Researcher: An aspartate on a strand of the target, an ABC transporter domain-containing protein, places a negative charge among the leucines and phenylalanines of this site.

The target's sequence is: MPQPIIAAHQVTQTIQINQNQFTILKDIDLEIFEGEQVAITGRSGSGKSTLLGILATLDQPSEGEVWLCGQAVHQLTEEQRAQIRMQHIGFVFQSFQLLPQLSTLENVMLPLRLRKDFDYKTAEKKALDWLHRVGLSRQVEQTPKVLSGGEQQRVAIARALIAEPQIVFADEPTGNLDGQTAQEVESLLFDLNRELGTTLILVTHDRNLATLCQRHVELDDGRLKTVQGG

The binder is a nanobody, which starts as: QLQLVESGGGLVQAGGSMRLSCAASGTFSILGMGWHRQAPGKQRELVAKILDIYTYYDDSVKGRFTISRDNTKNTVYLQMNSLKVEDTAVYYCAADLSFLGLWEYWGQGTQVTVSS

Here is the predicted structure of the unmutated complex.
Amino acid sequence: MPQPIIAAHQVTQTIQINQNQFTILKDIDLEIFEGEQVAITGRSGSGKSTLLGILATLDQPSEGEVWLCGQAVHQLTEEQRAQIRMQHIGFVFQSFQLLPQLSTLENVMLPLRLRKDFDYKTAEKKALDWLHRVGLSRQVEQTPKVLSGGEQQRVAIARALIAEPQIVFADEPTGNLDGQTAQEVESLLFDLNRELGTTLILVTHDRNLATLCQRHVELDDGRLKTVQGG
Amino acid sequence: QLQLVESGGGLVQAGGSMRLSCAASGTFSILGMGWHRQAPGKQRELVAKILDIYTYYDDSVKGRFTISRDNTKNTVYLQMNSLKVEDTAVYYCAADLSFLGLWEYWGQGTQVTVSS
């Protein structure tokens, strides 16, 4: 029996606003297996981003358990969770989240610079190869300020993949892009994911993007619903 | 050179409120921002952080503290409500340029003192 690479068991997330308590996630049970492409969909306010943040170790649940790569991450300190993210996780954000003071090359290299075995020449060669793979061989020395949104997201995709993560989380990865540019970036993301066999967790409201995933899970008012197609 | 400048600290009675501000100057954009605190004789601890839309709070401050980000860039706030004497500490703003929780830049700190 394969073991899940991510498991959420009875995950509940409650926040306080002033003196009122709101439960954003309600008894979430979800298992994701290595190599799966899973779309988490739902309306604004359904809790999608809250769930992604918990699964990606950016936050801890109020109740329940979260397991990632065989580790009980709900029991870890923030420092320990940061190590998990560095070792196992790549991120693609809707707002790109590139460092504007760094070149394209420097942004892509960033996950490797944080490792204890960092070697600049090795990392540079790897980053140049990744920039070629995402179609940015000519933009190596440019900063984000002169890149289009599509180019910035291609940089972010290369950054997310350079450390060869086991899991990639993508939060509305084409939500800030126009239709044709969005399709090109989507095709790139899924082509690279298929080539590498990484586990992909996608949060989106875009039905077309969600249909590219093998498995769909809908979040409605903090509860998971099973949708057809997997 | 990136500089982080905290403001807003001071003396407050238990049950009161206070807002801390952290302005980043220089040519750096800041991907992640966090507030840490150090009480006398204790180790520095993460209180709250914000990365894009994602927030984290230490259990001791959940529901009482709120971290937020100004869209004018490079300014982060910590709204502290229902303050307790144990919240007394020097509060430090920190920046995480890598989003991986490896705090690379720190402010000089601002004292928050909660009296009974």

How should I read the results?

Modeller: All structures and binding outcomes here are computed estimates of the interface, unsupported by any experiment. Each candidate is compared with the baseline, the best design so far. Residues are numbered sequentially along each chain, without an antibody scheme.

Researcher: Take E104→Q in the binder's CDR3. The glutamate only grazes target L114. What happens?

Modeller: The candidate comes out far ahead in the prediction and becomes the baseline. The glutamine rests against target L114, while binder L100 leaves that leucine and gains a backbone hydrogen bond to target R85. A neutral amide is probably easier than a charged carboxylate to place beside a hydrophobic side chain.

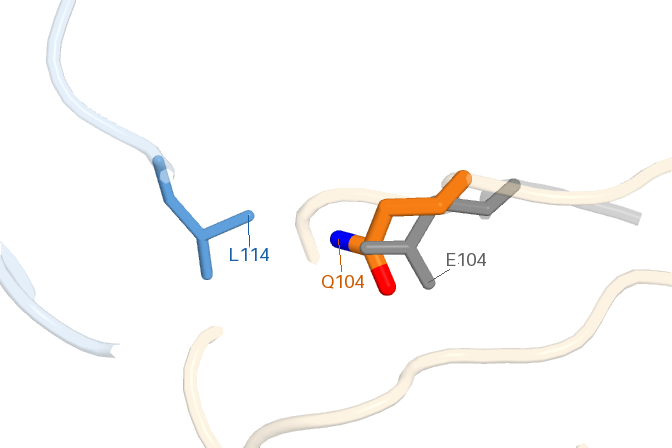
E104→Q beside target L114, with the old side chain in gray, the new one in orange and the target in blue. Each close-up shows one of several predicted models, with close polar atoms joined by dashes; the text follows the consensus of the predictions, so the two can differ.

Researcher: What about G32→A in CDR1? That glycine has no lasting contact with the target.

Modeller: It is predicted to bind more tightly, so the alanine is kept. It makes no steady contact either, although binder L100 regains target L114 and binder F99 loses target F93. The contacts do not explain the gain, but alanine may help by restricting the backbone.

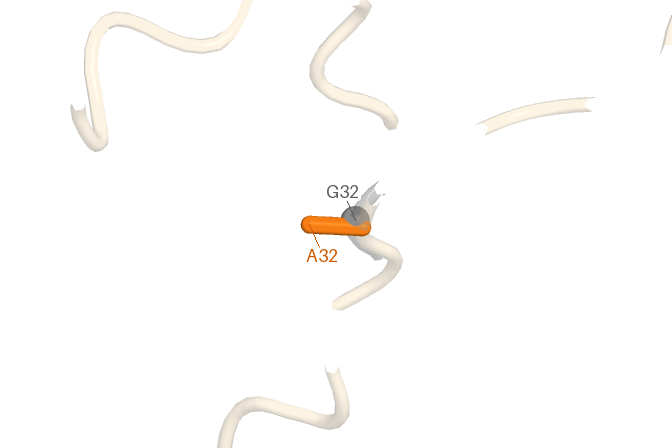
G32→A, with no target residue close enough to be drawn.

Researcher: In CDR2, binder Y54 lies against target S49, G53, L58 and F91, and hydrogen bonds to the strand aspartate, D171. How does Y54→F fare?

Modeller: It is much less likely to bind, by the model, and the tyrosine stays. The candidate has no reliably predicted placement, so its contacts are unknown. Phenylalanine lacks only the hydroxyl, which suggests that the bond to target D171 is an important anchor.

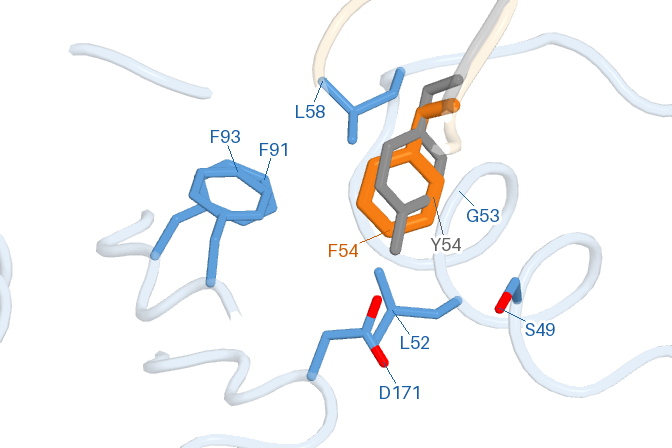
Y54→F among target S49, G53, L58, F91 and D171.

Researcher: And L51→I, where the CDR2 leucine nestles against target L58 and F93?

Modeller: That substitution is computed to be unfavorable and is dropped. Isoleucine only brushes target L58 and loses F93. Binder K49 gains packing with target E78, but binder F99 loses its backbone bond to target R85. Branching closer to the backbone seems to fit this hydrophobic patch less well.

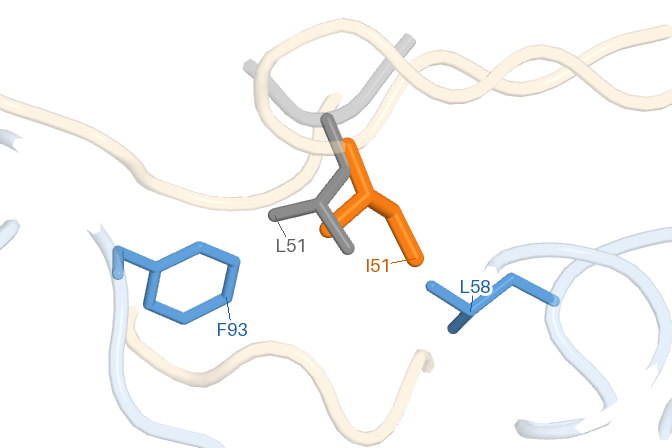
L51→I beside target L58 and F93.

Researcher: Binder L100 in CDR3 touches target R85, M86 and L114, with a backbone hydrogen bond to that arginine. What does L100→Y do?

Modeller: The candidate is more likely to bind, by the model, and Y100 joins Q104 and A32 in the baseline. Tyrosine retains those interactions and also reaches target P111. Its broad ring plausibly covers more of this largely nonpolar helical surface.

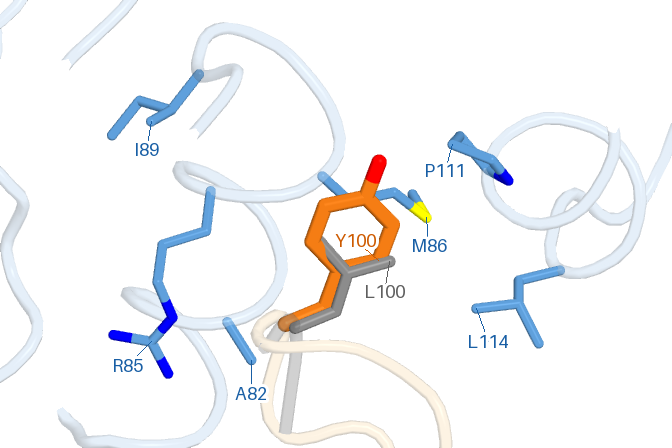
L100→Y with target R85, M86, P111 and L114.

Researcher: Back at binder Y54, with its ring against target L58 and F91 and its bond to target D171, what about Y54→Q?

Modeller: It falls far behind in the prediction, leaving the baseline unchanged. No trustworthy arrangement of the complex emerges. Glutamine can donate hydrogen bonds, but it is shorter and more flexible, so it presumably cannot reproduce the tyrosine's reach and packing.

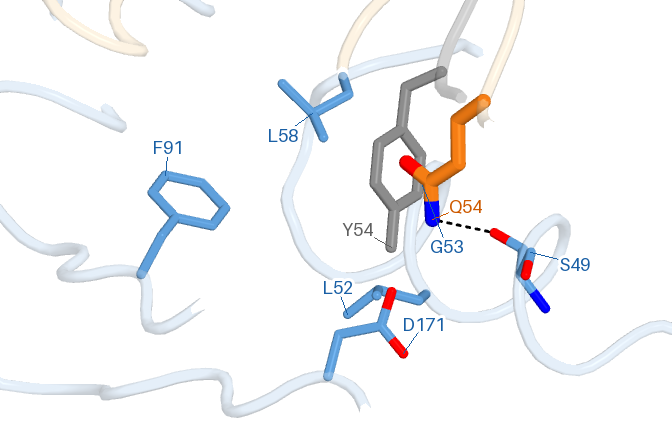
Y54→Q among target S49, G53, L58, F91 and D171.

Researcher: Binder F99 in CDR3 sits against target R85, I89, G90 and F91, and has a backbone bond to the arginine. How does F99→M compare?

Modeller: Predicted binding is much weaker, so phenylalanine remains. Methionine keeps target F91 but shifts toward F93 and R159, giving up the other contacts and the bond. Elsewhere, binder D52 comes near the like-charged target D171, and binder S29 loses its backbone bond to target Q101. A flexible chain apparently cannot seat the loop as the flat ring does.

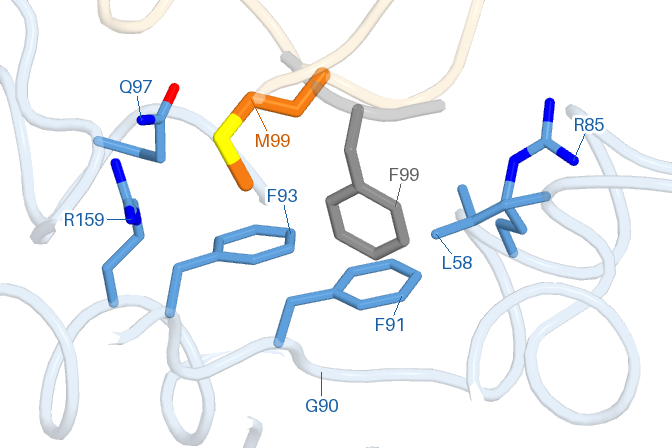
F99→M with target R85, G90, F91, F93 and R159.

Researcher: Binder I53 in CDR2 just skims target S49 and D171. What comes of I53→R?

Modeller: The prediction is about level, and isoleucine is retained. Arginine forms a hydrogen bond to target S49 and a salt bridge with D171, while binder D52 ends up near that same aspartate. This repulsion, or the cost of stripping water from charged groups, may cancel the benefit.

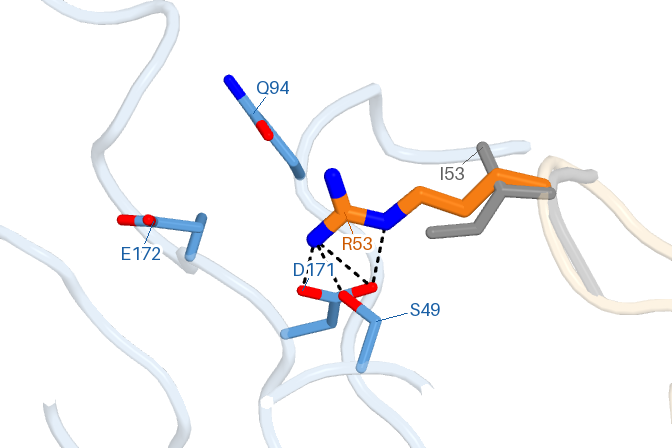
I53→R near target S49, Q94, D171 and E172.

Researcher: Suppose F99→Q replaces the ring that meets target R85 and the strand from I89 to F91.

Modeller: That candidate comes out behind in the prediction and is set aside. Glutamine holds on to target F91 alone, without the backbone bond, and binder Y56 loses its hydrogen bond to target R81. Lost ring packing is the likely cause, though the contacts leave unclear why glutamine costs less than methionine.

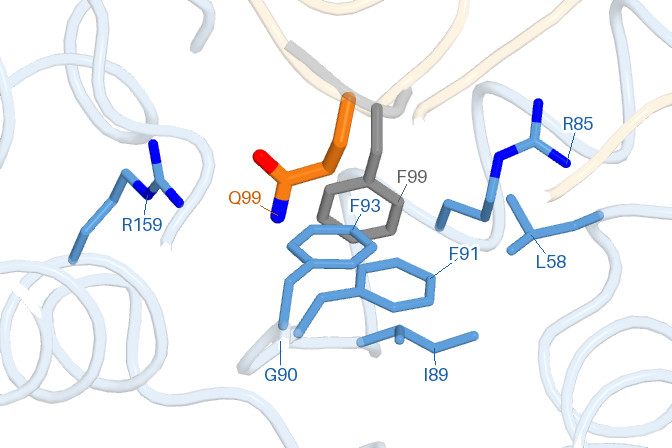
F99→Q with target R85, I89, G90 and F91.

Researcher: Binder Y100 covers target R85, M86, P111 and L114. What is the effect of Y100→M?

Modeller: The design is predicted to bind more weakly, so tyrosine keeps its place. Methionine preserves the backbone bond and still touches target M86 and P111, but no longer packs against R85 or L114. Like leucine, it seems too narrow to span the whole patch.

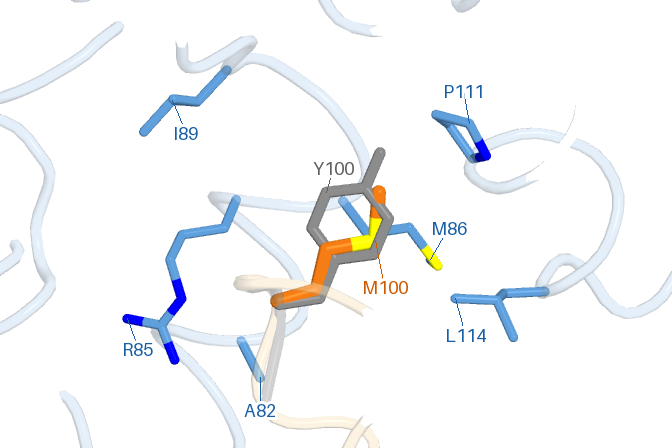
Y100→M with target R85, M86, P111 and L114.

Researcher: In CDR1, binder S29 rests on target P100 and makes a backbone hydrogen bond to target Q101. What about S29→I?

Modeller: It is about as likely to bind, by the model, and serine stays. Isoleucine maintains the proline contact but loses the bond. Either that bond contributes little or the larger nonpolar side chain compensates.

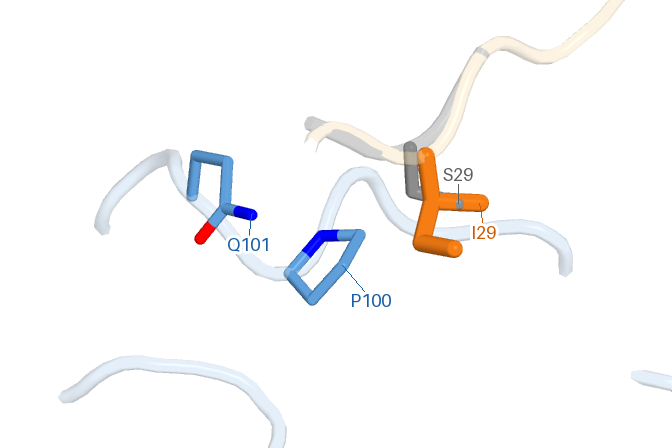
S29→I beside target P100 and Q101.

Researcher: How about T55→D? This CDR2 threonine makes only glancing contact with target L58 and D59.

Modeller: The substitution is computed to be strongly unfavorable and is not carried forward. It puts a negative charge near target D59. Binder Y54 also loses target F91, binder L97 loses target L110, and binder S29 loses its bond to target Q101. Local repulsion may be unsettling the wider interface.

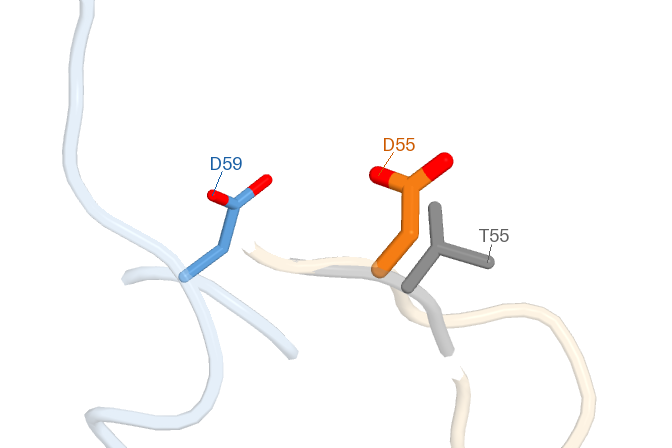
T55→D beside target D59.

Researcher: Returning to binder I53 and its faint contact with target S49 and D171, what does I53→V give?

Modeller: Predicted binding is essentially unchanged, and the baseline stands. Valine merely grazes target D171. The extra carbon of isoleucine probably does little at this interface.

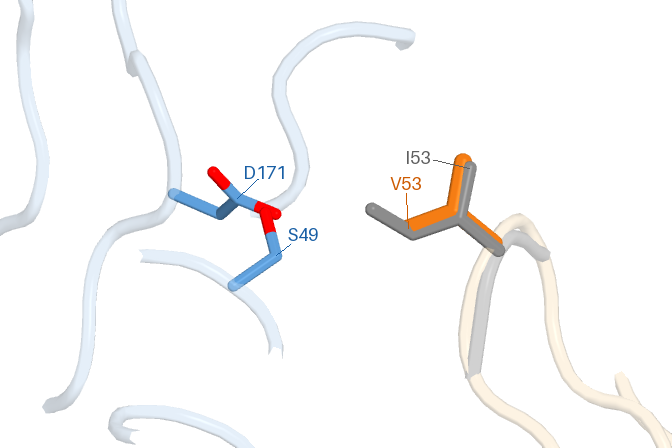
I53→V near target S49 and D171.

Researcher: And I53→Q, replacing the same isoleucine at the fringe of target S49 and D171?

Modeller: It comes out roughly even in the prediction and is not adopted. Glutamine hydrogen bonds to both target residues, but those bonds may simply replace ones made with water. As with arginine, new polar contacts need not bring a net gain.

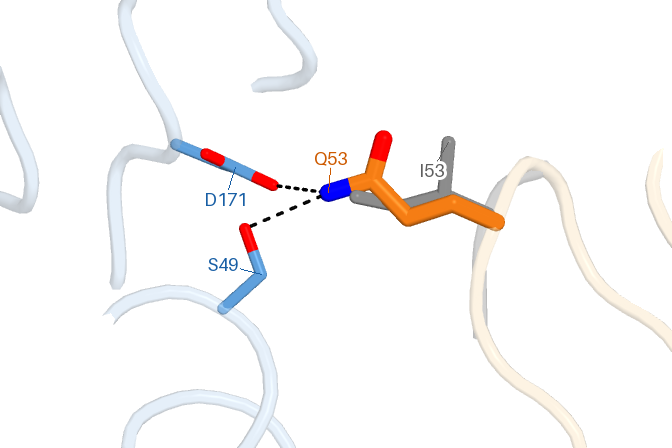
I53→Q near target S49 and D171.

Researcher: Y54→H changes the ring that lies along target S49, G53, L58 and F91 and bonds to D171. What is the result?

Modeller: By the model, this candidate is far less likely to bind, so tyrosine is kept. Its position on the target is too uncertain to assign contacts. Histidine is aromatic and can donate a hydrogen bond, but has a shorter reach. Together with phenylalanine and glutamine, it points to a need for both the ring and the hydroxyl at its tip.

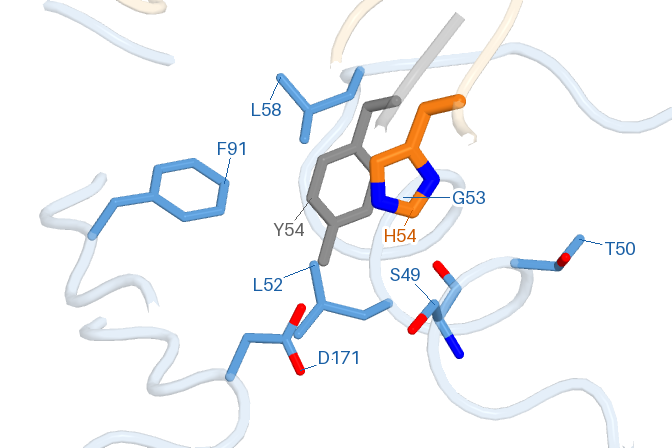
Y54→H among target S49, G53, L58, F91 and D171.

Researcher: What happens with F99→G, where the phenylalanine meets target R85, I89, G90 and F91?

Modeller: It is predicted to bind much more weakly and is discarded. The backbone bond to target R85 survives, but the packing at this position disappears. Binder F28 and S29 also lose target Q101, and binder Y54 loses target F91. The backbone bond alone appears insufficient without the ring.

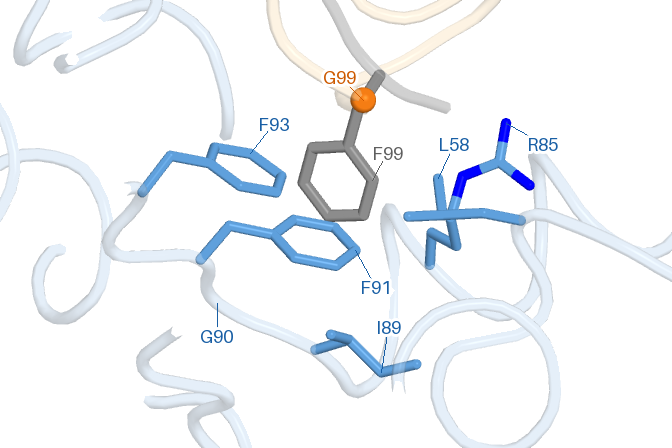
F99→G with target R85, I89, G90 and F91.

Researcher: Binder D52 in CDR2 leans on target F93 and Q97. How does D52→S turn out?

Modeller: It is computed to be unfavorable, and aspartate remains. Serine makes only light contact with target F93, S95 and Q97. The smaller side chain probably fills the space less well, although size and charge change together here.

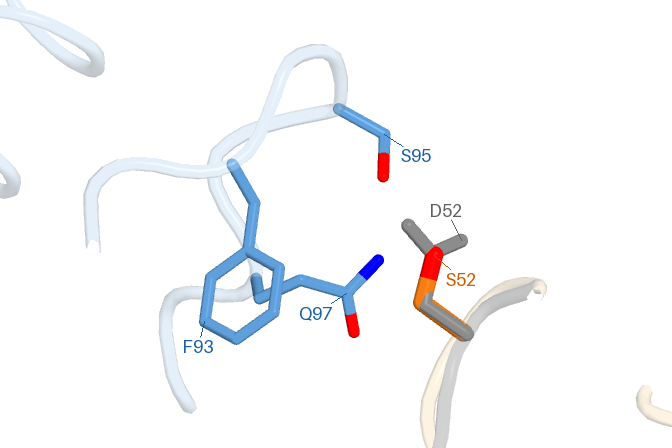
D52→S near target F93, S95 and Q97.

Researcher: Which design is best overall?

Modeller: The one carrying G32→A + L100→Y + E104→Q. It comes out far ahead of the start in the prediction, with a confidently modelled interface.

Its sequence is: QLQLVESGGGLVQAGGSMRLSCAASGTFSILAMGWHRQAPGKQRELVAKILDIYTYYDDSVKGRFTISRDNTKNTVYLQMNSLKVEDTAVYYCAADLSFYGLWQYWGQGTQVTVSS

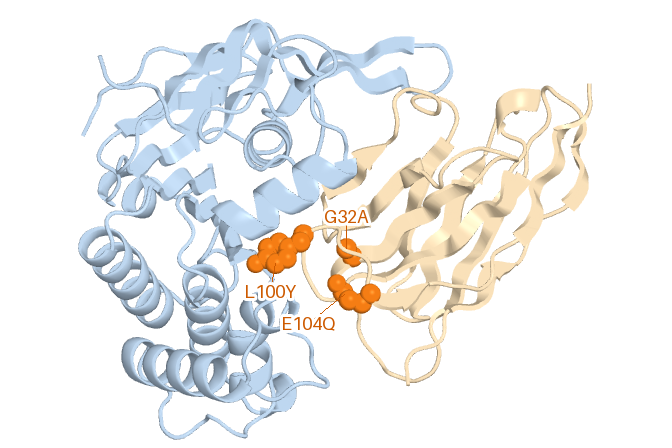
The whole final complex, with the target in pale blue, the binder in pale orange and the side chains that differ from the start as orange spheres.

Researcher: What does this target want from a binder?

Modeller: The predictions favor an interface built on aromatic side chains. Binder position 54 calls for tyrosine, with its ring by target L58 and F91 and its hydroxyl at D171. Binder position 99 prefers phenylalanine against target R85 and the strand from I89 to F91. At binder position 100, tyrosine spans target R85, M86, P111 and L114 better than leucine or methionine.

Around these, the predictions favor a binder with neutral glutamine at 104, leucine at 51, aspartate at 52 and alanine at 32. Binder positions 29 and 53 tolerate the substitutions tried, with no predicted reward for extra polar bonds at 53. The things to avoid, by the model, are a negative charge at binder 55 or 104, a beta-branched isoleucine at 51, a small serine at 52, loss of the ring at 99, and even close substitutes for the tyrosine at 54.